Researcher: The target is a type 3 haloacid dehalogenase domain hydrolase from Hippea, possibly a single domain of it: MKFSVDGKEFNFKYIISDYTGTLSEHSKLIPCVKEKIHKLKNRFEGIIVLTADTMGSAEKELSNLNIELKILNENTAIQKREFIESLGAENCIALGNGNNDIEMFKVAGLSLAIVNKDGCNAKLIQHADLVFNSICDALDALINSKILISLLRN

The starting design is an 89-residue minibinder: MEVKDYGKMTRRELLRELREILRSAPRYGARAAFAVEIGVYLLAISARTEEDRATLRELRRLAERAARANPDFRSVVEYTEKQIAKRAQ

Predicted starting complex, target first:
């Protein structure tokens, strides 16, 4: 995904997202996510969900989306950061709502905090570039870069 | 173990790194196993040829040996198999 803000060019290759409380609420995938992720797949080299969900609910809900799901099994905050650093963190747009997303947000090229019905960690917001009160609106801003540019420009 | 930027490596450099870790698995822990999974992911999404897919199958075989020598690498076997299956089309 390429766009320019105030004469500076950005080229993001990856969307990295938490599942619980970011793409889901009350343990269910938010309805808009499937359609909007489908619109984004051709703009990015990868759309990856990082989760500690060992109960398999993320796998079940995401099985039909043809996106990458990576289950994290130890120090999830550090693993999220390490994952995006290994991709080149400047190439990554990070989405999250929880305390364990802070380390990832600190290094991501762009970070979007999602405030949904499950809440959003207040310290995470301090490390976010942008805050959305809906994952649907956040994904729309990634689909229509004019929205994103309007929020980032001086 | 320091986190390396695998995204700056060529496929050849990355493959050399992953082979080194897997062949020396008893010297490493779970953090190195996680790093190998990231490397496998990067090789899988950029795989375009039958040779590239054969490389993933080689890495699965190395991961199987690594997991027998060091249980921390059992997750690498599962992850590599998942990536191979997803790229079988």

Where do they meet?

Modeller: Every structure and outcome here is a computed prediction, not a measurement of binding. The site spans a target helix carrying Glu82, Phe83, Ser86, Leu87 and Glu90, and neighbouring strands carrying Tyr14, Ile48, Glu68 and Lys70. The binder's second helix lies across both, its opening loop runs beside the target helix, and its fourth helix meets the strand around Glu68.

Researcher: What does the swap R87K do, in the binder's fourth helix?

Modeller: It scores above the start and becomes the incumbent, the design to beat. Neither arginine nor lysine makes steady contact with the target, so the contacts leave this gain unexplained.

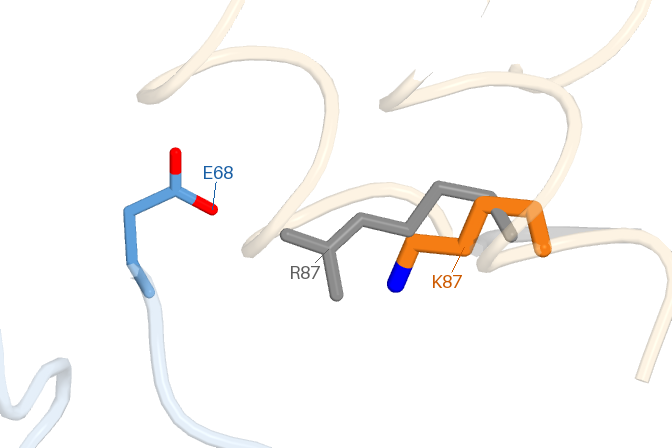
R87K near target Glu68, with the old side chain in gray, the new one in orange and target residues in blue. Here and below, any dashes link polar atoms that lie close in one sampled model; the text counts only contacts that most of the models share.

Researcher: And E37Q, in the second helix?

Modeller: A predicted loss, so Glu37 stays. It rests against target Lys70 and forms a salt bridge with it. Glutamine has a similar shape but no charge, and this candidate cannot be placed reliably, which suggests the charge pairing matters.

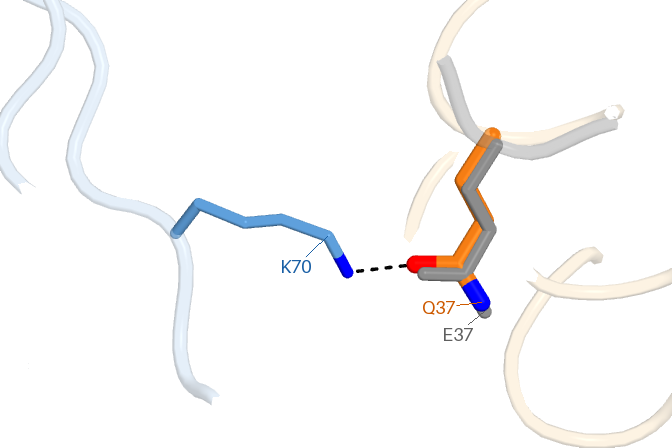
E37Q with target Lys70.

Researcher: What about K82Y, in the fourth helix?

Modeller: It scores far below the incumbent. Binder Lys82 pairs with target Glu68 and hydrogen-bonds to the backbone of target Leu69. The tyrosine's placement is uncertain, but a neutral, rigid ring is probably a poor substitute for that flexible, positive arm.

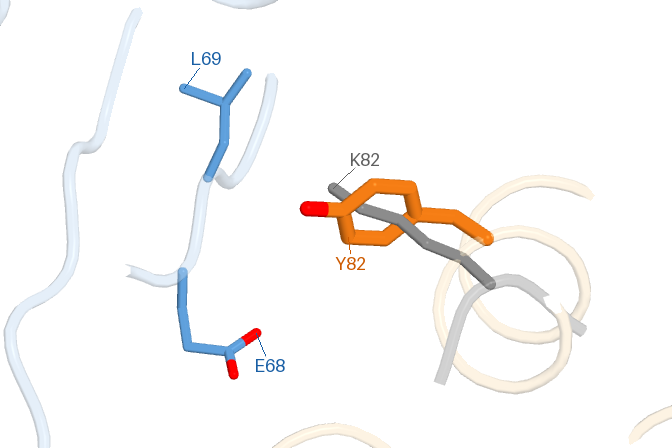
K82Y with target Glu68 and Leu69.

Researcher: How does Y41Q fare, in the second helix?

Modeller: It brings a large predicted loss. The Tyr41 ring lies against target Ile48 and Glu68. No dependable arrangement emerges with glutamine, plausibly because a thinner, polar side chain cannot cover that surface.

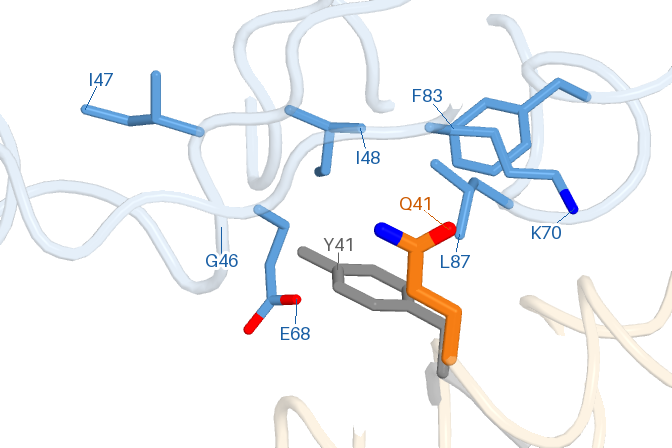
Y41Q with target Ile48, Glu68, Phe83 and Leu87.

Researcher: And R31Q, earlier in that helix?

Modeller: This candidate scores above the incumbent and replaces it. Arg31 forms a salt bridge with target Glu82, whereas Gln31 hydrogen-bonds to that glutamate and nestles against it. The shorter amide may fit better, and an exposed salt bridge often contributes little because water competes for both charges.

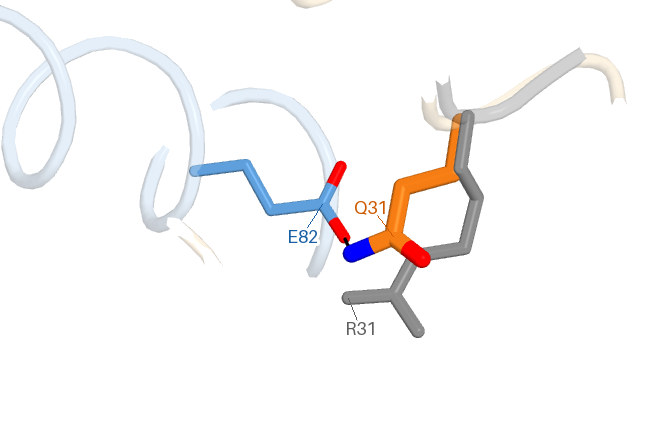
R31Q with target Glu82.

Researcher: What happens with D5N, in the opening loop?

Modeller: A predicted gain, and it is carried forward. Asp5 hydrogen-bonds to the backbone of target Gly88 but sits close to another negative charge, target Glu90. Asparagine keeps the bond, and removing the repulsion is the likely benefit.

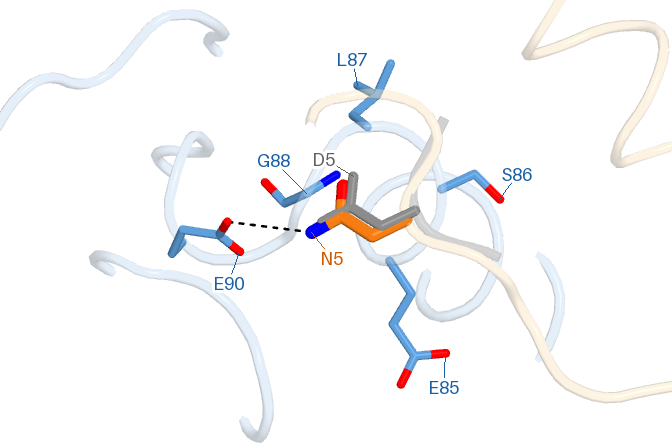
D5N with target Gly88 and Glu90.

Researcher: What does A35L do in the second helix?

Modeller: It scores above the incumbent and is kept. Ala35 has no lasting target contact, while leucine just reaches target Glu82 and Ser86. It may fill some space at the rim, though the contact is light and binder Tyr41 loses touch with target Leu87, so that explanation is tentative.

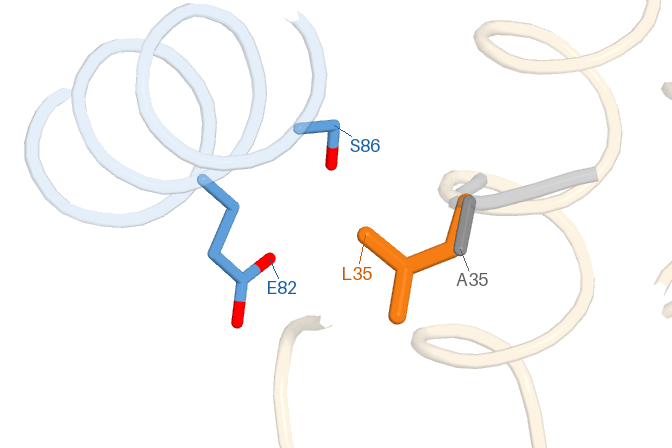
A35L with target Glu82 and Ser86.

Researcher: And I38H, a turn further along?

Modeller: The predicted loss is large, so Ile38 remains. Isoleucine sits against target Phe83 and Ser86. With histidine the modelled complex is unreliable, and I infer that a polar ring is ill suited to this largely hydrophobic spot.

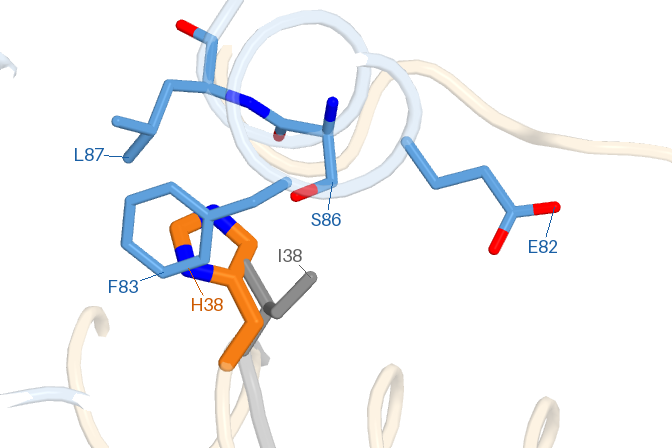
I38H with target Phe83, Ser86 and Leu87.

Researcher: How about Y79I, in the fourth helix?

Modeller: It scores below the incumbent. Tyr79 hydrogen-bonds to target Glu68 and leans on both it and Lys70, whereas isoleucine only grazes Lys70. Binder Lys82 also loses its bond to the target backbone. Binder Tyr41 and Ile45 pick up contacts with target Leu87 and Tyr14 respectively, but these apparently cannot replace the polar links.

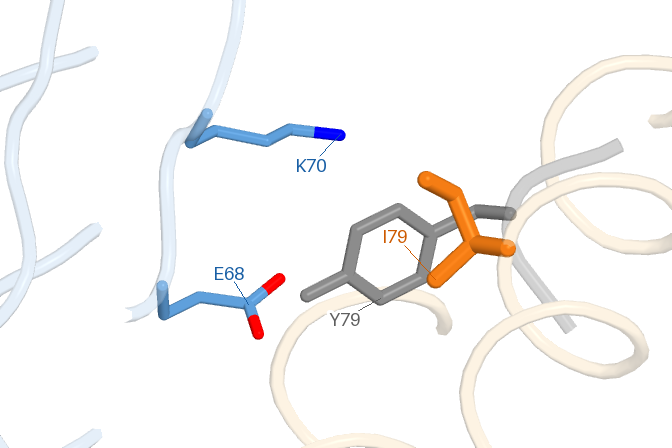
Y79I with target Glu68 and Lys70.

Researcher: Back in the loop, what does N5R give?

Modeller: A large predicted loss. Arginine forms a salt bridge with target Glu90, and binder Val3 gains contact with target Ser86, but Asn5's bond to the target's Gly88 backbone disappears. That short-range bond seems more valuable than the charge pair.

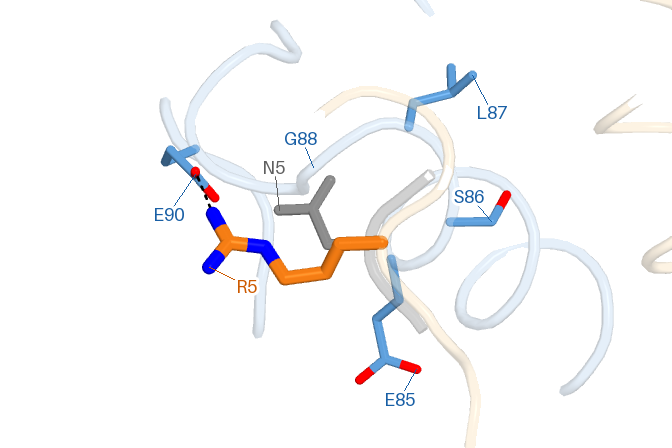
N5R with target Gly88 and Glu90.

Researcher: And I38V?

Modeller: It scores about level with the incumbent, which stays. Valine keeps isoleucine's contacts with target Phe83 and Ser86 and adds Leu87. Binder Val3 also meets target Ser86, and binder Tyr41 meets target Leu87. Either branched hydrophobic residue appears to serve, and the extra contacts bring no clear advantage.

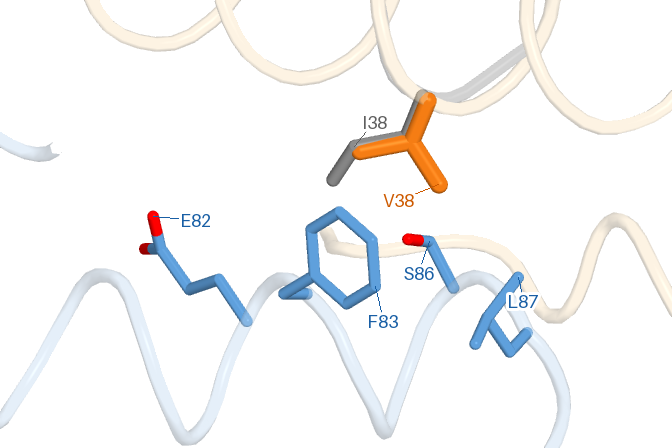
I38V with target Phe83, Ser86 and Leu87.

Researcher: What about Y41F?

Modeller: That is a predicted loss. Phenylalanine still covers target Ile48 and Glu68 and also touches Phe83 and Leu87, but binder Lys82 loses its bond to the backbone of target Leu69. The ring alone seems insufficient. Tyrosine's hydroxyl may help set the local geometry, although it shows no hydrogen bond to the target.

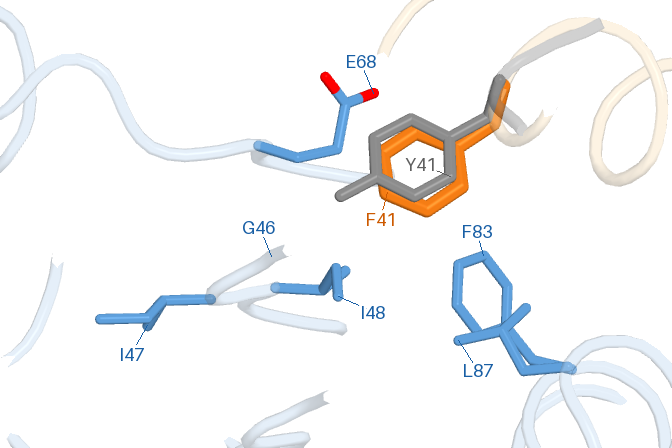
Y41F with target Ile48, Glu68, Phe83 and Leu87.

Researcher: How does Q31R compare, restoring the original residue?

Modeller: It scores below the incumbent, so Gln31 stays. Both residues lie against target Glu82, with arginine trading the neutral hydrogen bond for a salt bridge. The preference for glutamine therefore holds with Asn5 and Leu35 in the binder.

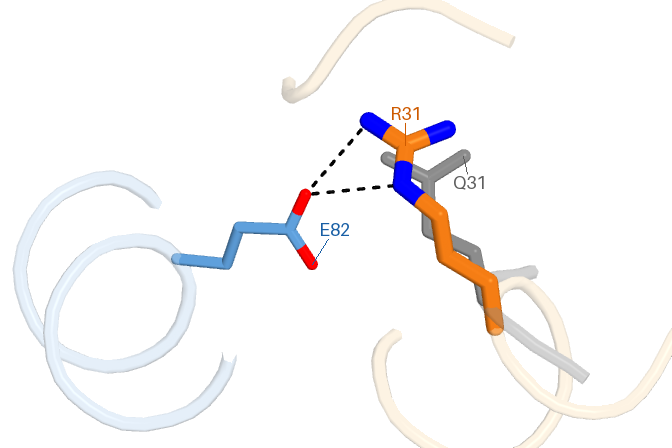
Q31R with target Glu82.

Researcher: And L42F, in the second helix?

Modeller: The result is a predicted loss. Both side chains contact target Leu87, and binder Tyr41 now does too, but the backbone hydrogen bond between binder Gly7 and target Ser86 is gone. The bulkier ring may nudge the loop out of position.

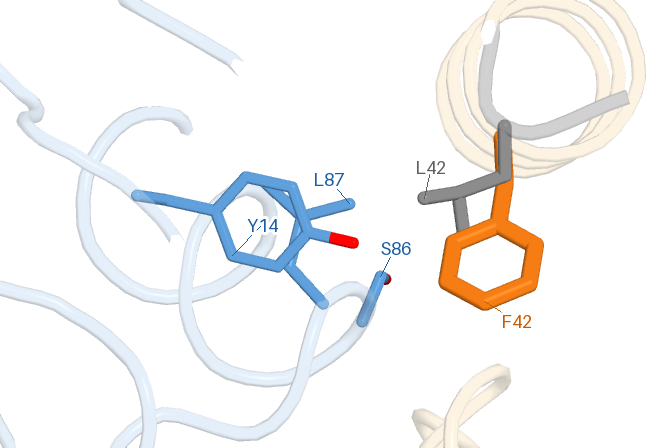
L42F with target Tyr14, Ser86 and Leu87.

Researcher: What does K86N do in the fourth helix?

Modeller: It makes essentially no predicted difference and is not adopted. Binder Lys86 forms a salt bridge with target Glu68, which asparagine merely brushes. The bridge looks dispensable, perhaps because binder Tyr79 and Gln83 also engage that glutamate.

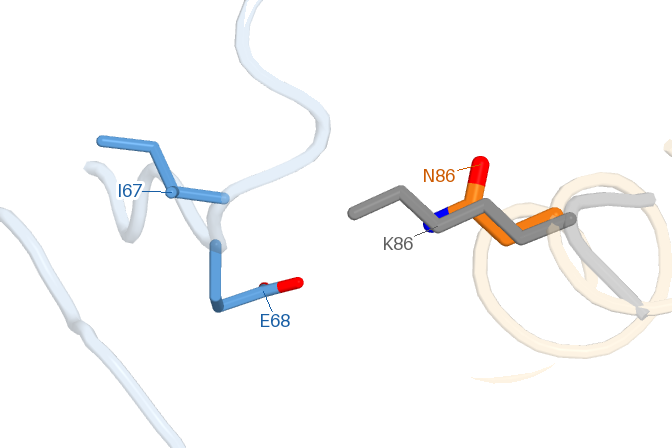
K86N with target Ile67 and Glu68.

Researcher: And N5K?

Modeller: This candidate scores far below the incumbent. Lysine gives up the bond to target Gly88 and only skims Glu85, Ser86 and Glu90. Binder Val3 gains side contact with target Ser86 while binder Tyr6 loses it. As with arginine, a long positive side chain seems unable to do the short amide's job.

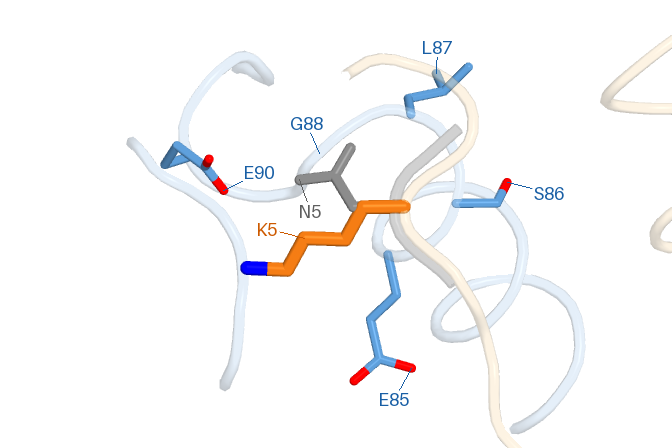
N5K with target Glu85, Ser86, Gly88 and Glu90.

Researcher: What comes of G7L, in the same loop?

Modeller: A predicted loss. Leucine reaches target Tyr14, Leu87 and Asn91, and binder Val3 touches target Ser86, but Gly7's backbone bond to Ser86 is lost. Glycine allows backbone shapes that other residues resist, which may be what lets the loop make that bond.

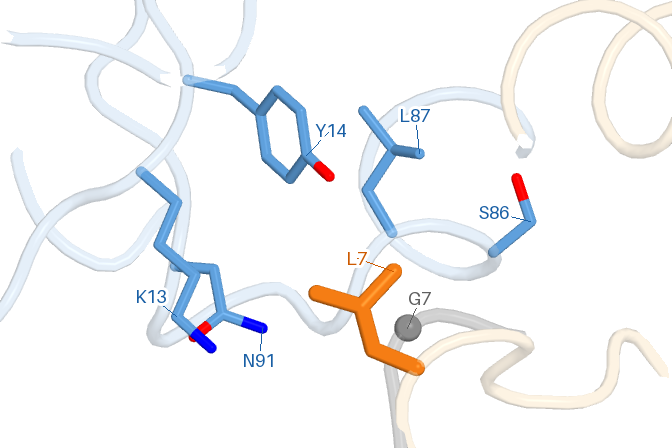
G7L with target Tyr14, Ser86, Leu87 and Asn91.

Researcher: And Y79E?

Modeller: It scores roughly even with the incumbent, so Tyr79 is retained. Glutamate replaces tyrosine's hydrogen bond and ring contacts with a salt bridge to target Lys70, while bringing a like charge near target Glu68. Given the loss with isoleucine, the position seems to need a polar partner for one of those target residues.

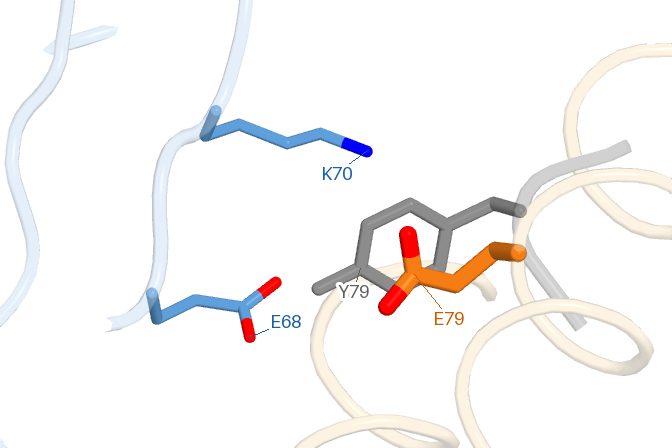
Y79E with target Glu68 and Lys70.

Researcher: Which design is best overall?

Modeller: The one carrying R87K, R31Q, D5N and A35L. It scores far above the start, and its interface is predicted with confidence.

Its sequence is: MEVKNYGKMTRRELLRELREILRSAPRYGAQAAFLVEIGVYLLAISARTEEDRATLRELRRLAERAARANPDFRSVVEYTEKQIAKKAQ

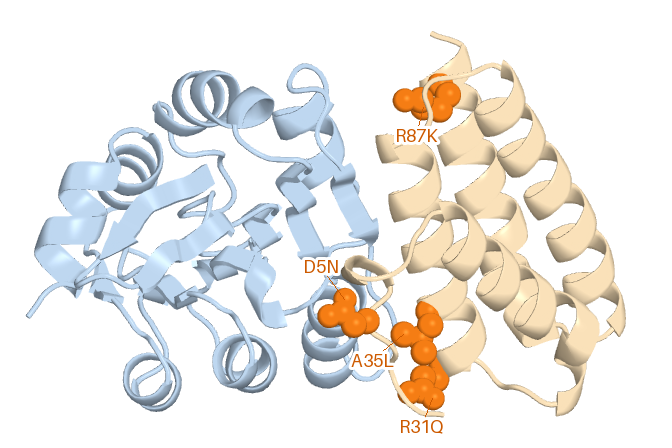
The final complex, with the target pale blue, the binder pale orange and the side chains that differ from the start as orange spheres.

Researcher: So what does this target want from a binder?

Modeller: The predictions favor a fitted hydrophobic centre on the second helix: isoleucine or valine at 38 against target Phe83, tyrosine at 41 over target Ile48, and leucine at 42 against target Leu87. Binder Phe34 also lies in this centre, though no swap tests it. Leucine is preferred to alanine at 35, on the rim.

Along the target strand, they favor binder Glu37 paired with Lys70, lysine at 82 reaching the Leu69 backbone, and tyrosine or glutamate at 79. Binder position 86 tolerates losing its charge, and lysine is preferred at 87 for no evident reason. Along the target helix, they favor neutral amides, with binder Gln31 at Glu82 and Asn5 at the Gly88 backbone, plus glycine at 7 bonding to Ser86.

They disfavor polar replacements in the centre, extra bulk at 7 or 42, and charged residues at 5, especially long positive ones. Added contacts or salt bridges repeatedly fail to pay when a hydrogen bond to the target's backbone is lost along the way.